# Fitting a nanobody to a Lacticaseibacillus protein

How do you cover a surface where oily and charged side chains lie side by side? Burying the first is favorable, but burying the second strips away water that needs replacing. That is our problem at a largely helical site on the stress induced DNA binding protein of Lacticaseibacillus.

Here is the target: MATAEELFTAEQAQSDHDHHVPTAGAMINHVLSNHVVLTNKLRQAAWFVRGATAGQLTTTFVAINGENNDWIERIASALLDEGEIPATLMSEYSEWTMLEEDGAQKYRDADEMVNGLVNDFETDNLFVTRAIALANKEGRPALAATMTTMFGWNRHQVRVLQSLLGHSARFGLDDEDDDDDEF

And our starting nanobody: EVQLVESGGGLVQPGGSLRLSCAASGFTDKKAAIGWFRQAPGQEREFVALILIGPPFIDYSDSARGRFTISRDNAKNTVYLQMNSLKPEDTGVYFCAASANLLRFLRGEPDYWGQGTQVTVSS

The predicted pose of the binder on its target:
């Protein structure tokens, strides 16, 4: 009977292999890590947002984070149902997330906090799209369906956050020319 | 200063193999990306493959997946692209590219480019 330490060592070797393929399971672990880190980014925004609309923004960030926590559980469950192993260490989440954490963000204005979260959801969807493609190639329709629903949830948050900025859903996101330097 | 030097291009028959090398230096960001784009005559550069310097992340274009393998030798600061089962449509100039920011790489806007190496697959 293998020890717990031996099982974790084998998991680490398999994970290293799967991330280099990459497999759908490995790609979804990047998505999971993005969403775990996102819980803390949403807390930072909710704790520090200032200005005339701070009360509304705080309520919005807290509500999004509640749904995000539900998604973390759904992602982990979907992986486990397929015999995959979700990441479980903060060090793994920190290593595998593609979202940027920034201690200075808490001092920026409300519009910058909202726009940072828009970009976070958009970044996540780059990996969600790849996970869908990999799951389909591997013949894993349940993983593909879960990631497809998550893609839609991320896009919905983008629309909600963009409307708080006075923007259409895709403002500045699909164009070759980016007008961000207007201000 | 970041420097990227490609080698390994050449002429090969369909079904053949080539191994491209990119000697790369100057990266310190753990999320820095290095990889390959290619450009056929009269076409835009297109993404082929990438690997992160630090964490275990690799990605391939649909045309590369299953035929090409990207790898890294940290001791030599070199990234390789092993290209197998080559087809005439793989013909083009292959550029090593790098970015301190993975997102810029994924958007097709890496910060640094090599000189390019010609790959010709003639039938």

Every structure and binding outcome here is a computer prediction, not a measurement. Numbering runs sequentially along each chain, rather than by an antibody scheme, and residues are the binder's unless I assign them to the target. We compare each candidate with the reference, the best design so far, beginning with this nanobody.

## Candidate 1

The L52I/F57K/L102I variant is predicted to engage the target far less strongly than the reference. Beforehand, L52 in CDR2 and L102 in CDR3 meet target M98, while F57 rests against target M27, H30 and F127. The variant has no reliable placement. A charge in that largely nonpolar patch is a plausible cause.

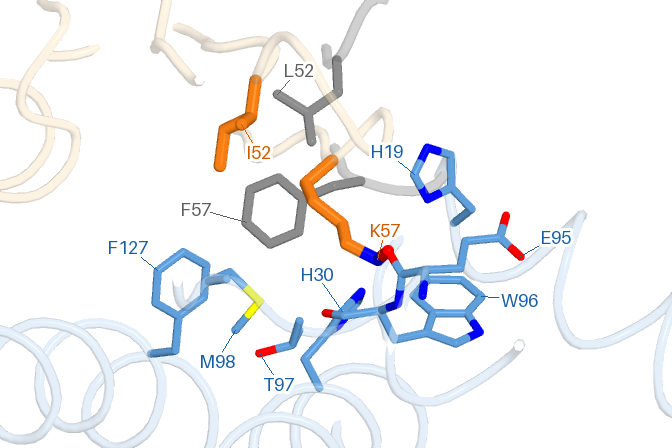
F57K and L52I near target M98 and F127, with old side chains gray, new ones orange and target residues blue. These views use one predicted model apiece and draw its polar contacts as dashes; the text goes by what most predictions agree on, which may be fewer bonds.

## Candidate 2

Relative to the reference, K31Y/P56Y/I58Y makes the predicted interaction much weaker. Originally, K31 in CDR1 hydrogen-bonds to the target backbone, P56 nestles against target H19, E95 and W96, and I58 meets target H20. Three tyrosines may be too bulky, but no dependable pose emerges to tell us.

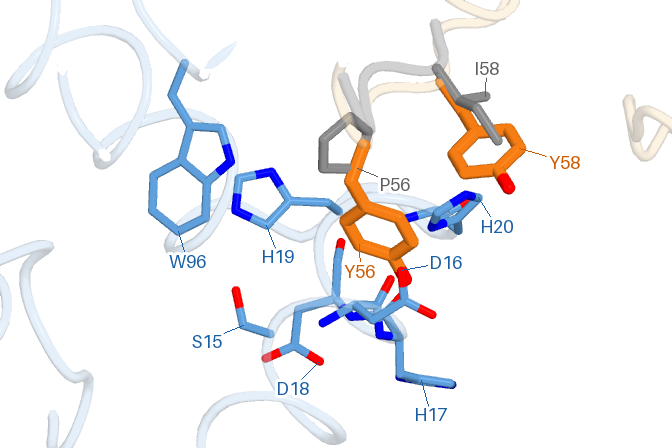
P56Y and I58Y, overlaid on the earlier pose, near target H19, H20 and W96.

## Candidate 3

Carrying P55L/D59S/L102F, the modelled complex appears about as stable as the reference, which we keep. The binder sits differently: position 55 moves from target E95 to M98, and position 59 loses its salt bridge to target R130. F102 lies against target L126, F127 and R130, perhaps compensating.

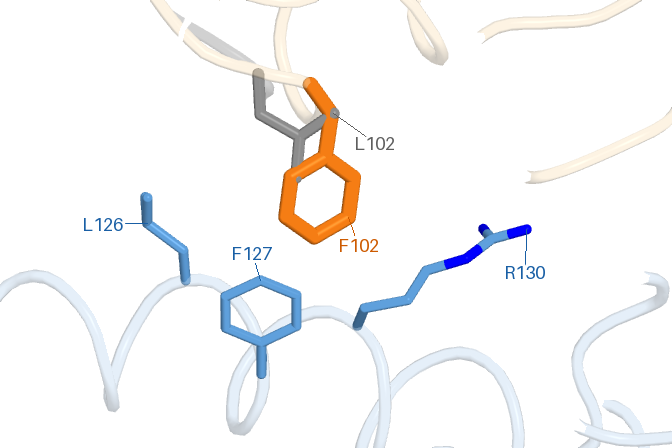
L102F beside target L126, F127 and R130, with the old binder overlaid on the new pose.

## Candidate 4

The P56A/L102K variant's predicted affinity is higher than the reference's. K102 keeps contact with target M98 and adds a salt bridge to target E100, plausibly using both its hydrocarbon stem and its charged tip. As the pose shifts, the backbone hydrogen bond at 56 switches from target H19 to H30, and K31 loses its bonds to the target backbone. We carry both changes forward.

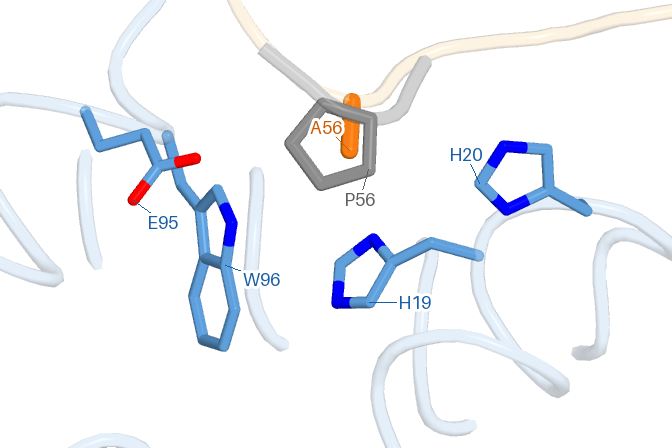
P56A among target H19, H20, E95 and W96.

## Candidate 5

With A56S/S99G/R104G, the binder is expected to hold the target far less strongly than the reference does. Position 56 loses its hydrogen bond to target H30. Positions 99 and 104 make no lasting contact before or after, so any cost of the glycines may come from loosening CDR3.

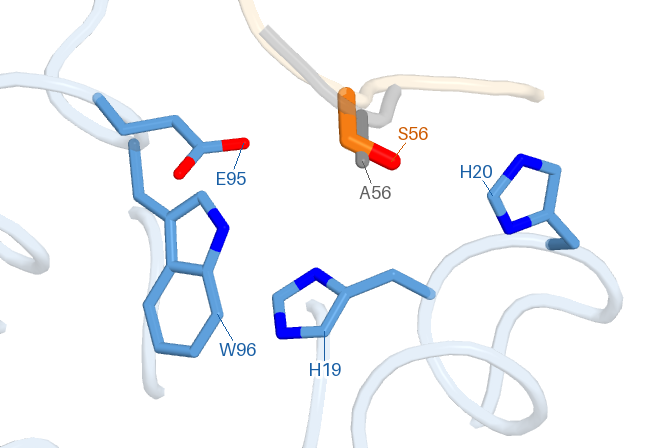
A56S near target H19, H20, E95 and W96.

## Candidate 6

Against the reference, A56G/A100S/K102L weakens the computed interaction. The hydrogen bond to target H30 and the salt bridge to target E100 both disappear. In a shifted pose, L102 turns to target L126 and F127, while S100 only grazes the surface.

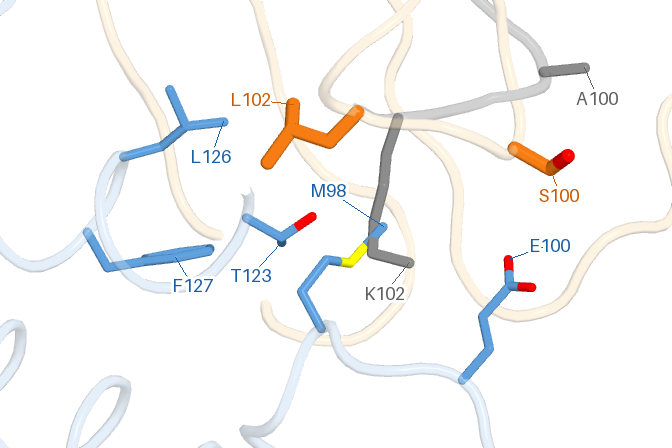
K102L and A100S near target M98, E100, L126 and F127.

## Candidate 7

With L52Y/A56S/I58L, the predicted complex looks much less stable than the reference. These CDR2 positions previously met target M98, H30 and H20, respectively. Their new shapes may fit poorly, though we have no trustworthy pose to inspect.

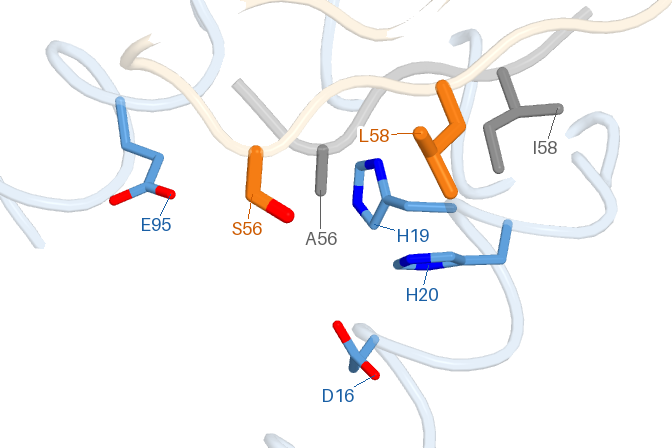
A56S and I58L near target D16, H19, H20 and E95.

## Candidate 8

For F57N/R107T, computed affinity falls far below the reference's. F57 had covered target M27, H30, M98 and F127, and R107 had leaned on target L126. The variant finds no convincing placement, possibly because smaller polar side chains cannot replace that packing.

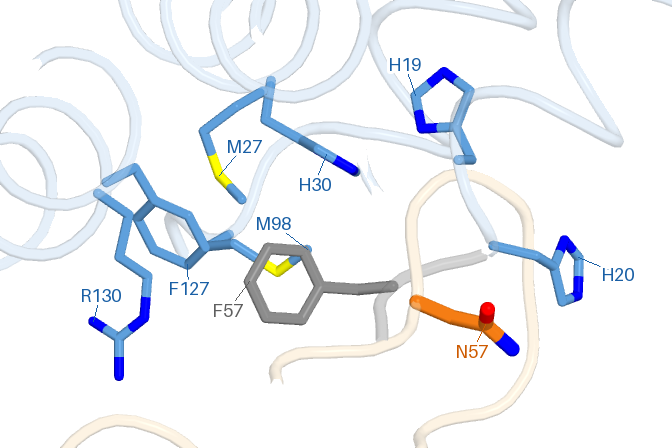
F57N, overlaid on the earlier pose, near target M27, H30, M98 and F127.

## Candidate 9

The P55S/L106I/R107S variant is predicted to bind much less strongly than the reference. There, P55 touches target M98, R107 touches target L126, and L106 meets target F127 while its backbone hydrogen-bonds to target R130. The variant's pose is uncertain, so lost packing is only an inference.

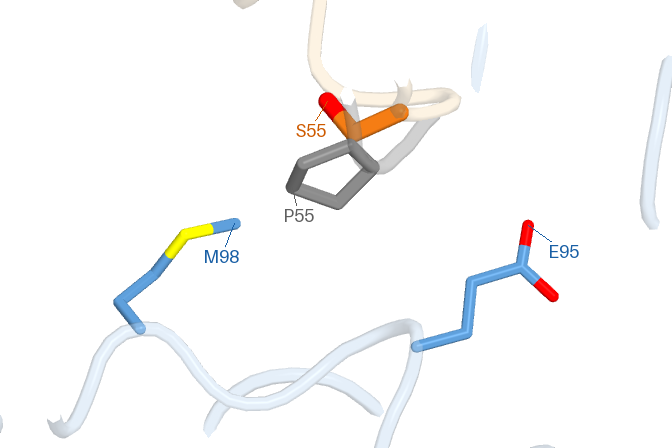
P55S, overlaid on the earlier pose, beside target E95 and M98.

## Candidate 10

Compared with the reference, G54N/A56P/I58F strengthens the predicted interaction. P56 trades the hydrogen bond to target H30 for contact with target W96. F58 still meets target H20, and its ring may suit histidine better. N54 makes no persistent contact, while framework R65 gains a salt bridge to target E138. This becomes our reference.

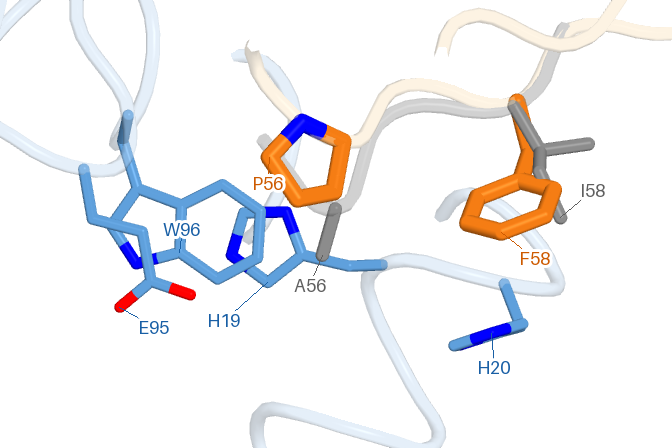
A56P and I58F near target H19, H20 and W96.

## Candidate 11

Carrying L52W/P55K, the computed complex appears less stable than the reference. W52 retains contact with target M98, whereas K55 leaves that methionine to hydrogen-bond with the backbone of target S94 and T97. Those bonds may not repay the lost packing, or tryptophan may fit less comfortably.

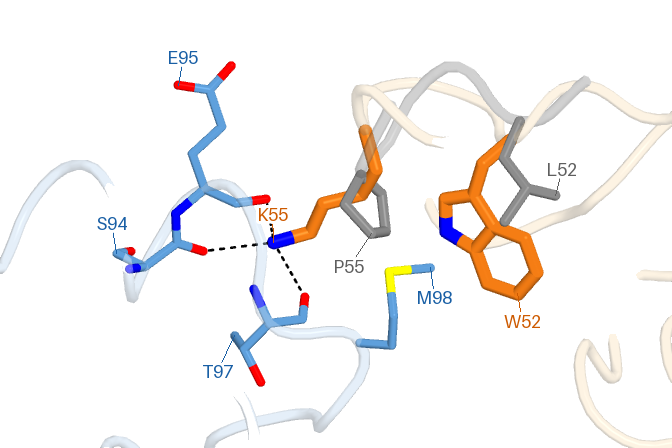
P55K and L52W near target S94, T97 and M98.

## Candidate 12

The K31Y/P55Y/F58Q variant's expected affinity is far lower than the reference's. The changes remove the charge K31 pairs with target E100, the proline against target M98 and the ring against target H20. Any could matter, and no reliable pose separates them.

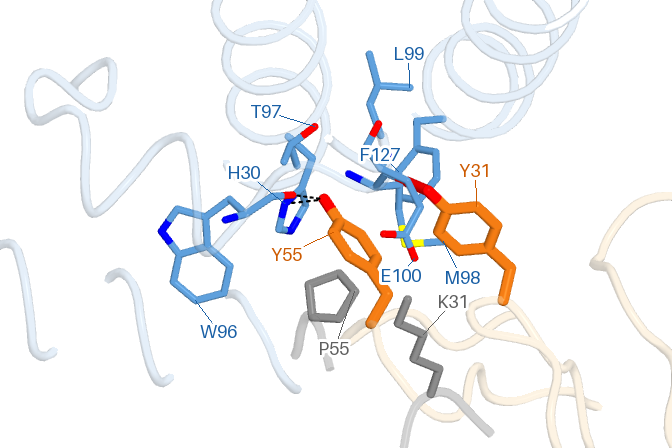
P55Y and K31Y near target W96, M98 and E100.

## Candidate 13

With P56D/F57K/F58T, the binder is modelled as engaging far less strongly than the reference. In a different pose, D56 loses target W96, T58 merely brushes target M98, and K57 bonds to the backbone of target S94 and T97. Polar groups apparently cannot substitute for this run of rings.

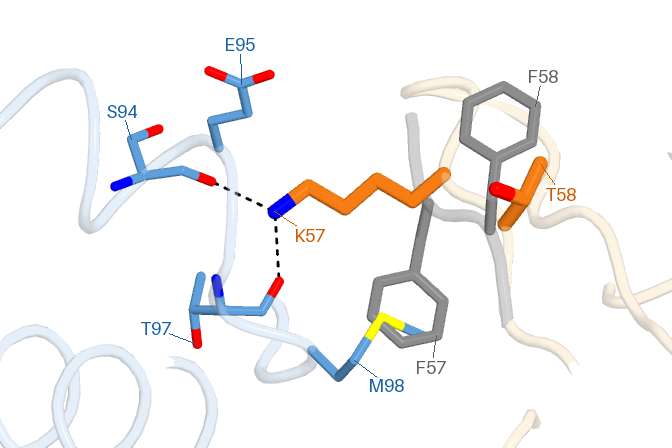
F57K and F58T near target S94, T97 and M98, with the old binder overlaid on the new pose.

## Candidate 14

Relative to the reference, P56K/L103D/E109Y makes the modelled interaction stronger. Where leucine only skimmed target T123 and L126, D103 sits against both and hydrogen-bonds to the threonine. Y109 meets target E176 and removes a negative charge near target D175, probably easing repulsion. K56 touches the target only lightly. All three changes enter the reference.

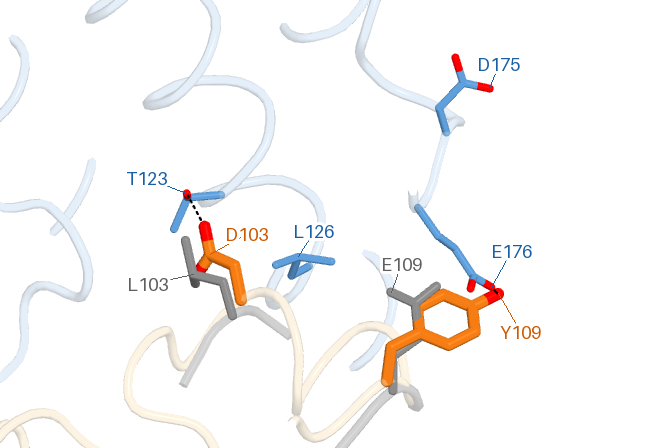
L103D and E109Y near target T123, L126, D175 and E176.

## Candidate 15

With K56G/K102L/Y109S, the predicted complex seems far less stable than the reference. Position 102 exchanges its packing and hydrogen bond at target M98 for contact with target F127. S109 loses target E176, and D103 lets go of target T123. Position 56 stays marginal, so the contacts point toward CDR3.

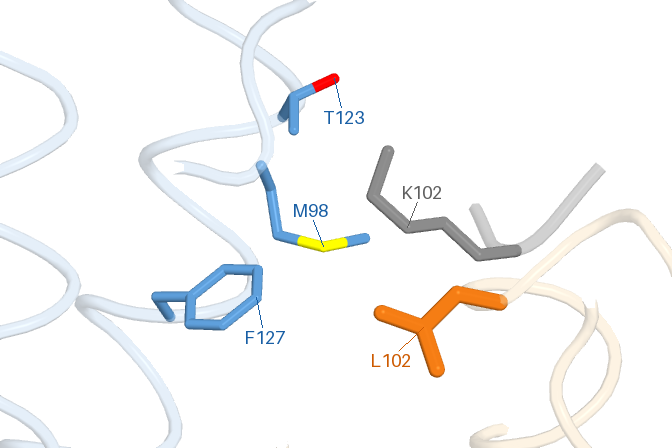
K102L near target M98, T123 and F127.

## Candidate 16

For P55N/F58Q/D59Q, predicted affinity is much lower than the reference's. Neutral amides replace the residues resting on target M98 and H20 and the charge paired with target R130. They presumably reproduce neither kind of interaction, although the pose is unresolved.

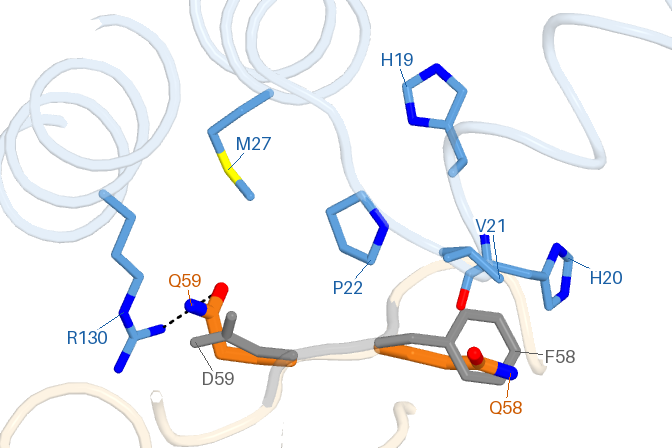
D59Q and F58Q near target H20, P22 and R130.

## Candidate 17

The K102V/R104H/Y109N variant is computed to engage the target far less strongly than the reference. None of the new residues keeps a lasting contact, so their hold on target M98 and E176 is gone. L106 also releases target R130, suggesting a wider disturbance of CDR3.

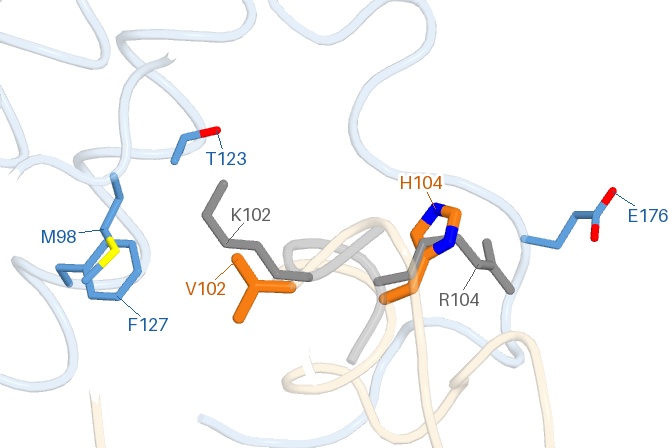
K102V and R104H near target M98, F127 and E176.

## What this target asks of a binder

Our best design is candidate 14, predicted to bind far better than the start, with a confidently modelled interface. Altogether it carries G54N/P56K/I58F/L102K/L103D/E109Y.

Here is its sequence: EVQLVESGGGLVQPGGSLRLSCAASGFTDKKAAIGWFRQAPGQEREFVALILINPKFFDYSDSARGRFTISRDNAKNTVYLQMNSLKPEDTGVYFCAASANKDRFLRGYPDYWGQGTQVTVSS

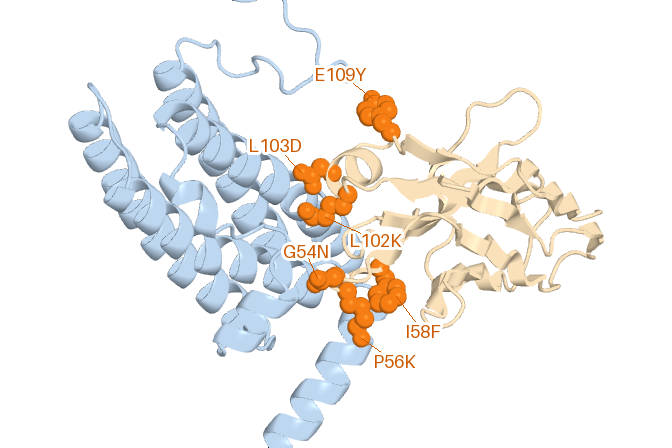
The whole final complex, target pale blue and binder pale orange, with side chains that differ from the start as orange spheres.

So what do the predictions favor? In CDR2, a nonpolar core: L52 and P55 on target M98, an aromatic F57 across target M27, H30, M98 and F127, and another ring at 58 against target H20. Position 56 seems more permissive, since alanine, proline and lysine each appear in improved candidates.

In CDR3, they favor a long, charged K102 at target M98, a hydrogen-bonding D103 at target T123, L106 and R107 packed around target L126, and a neutral Y109 beside the target's acidic tail. Around these, K31, D59 and D62 pair with the opposite charges of target E100, R130 and K137, respectively.

They disfavor polar replacements at 57 and 58, large aromatics at 52, and exchanging K102 for leucine or valine. Because changes always come in groups here, each single-position preference remains an inference.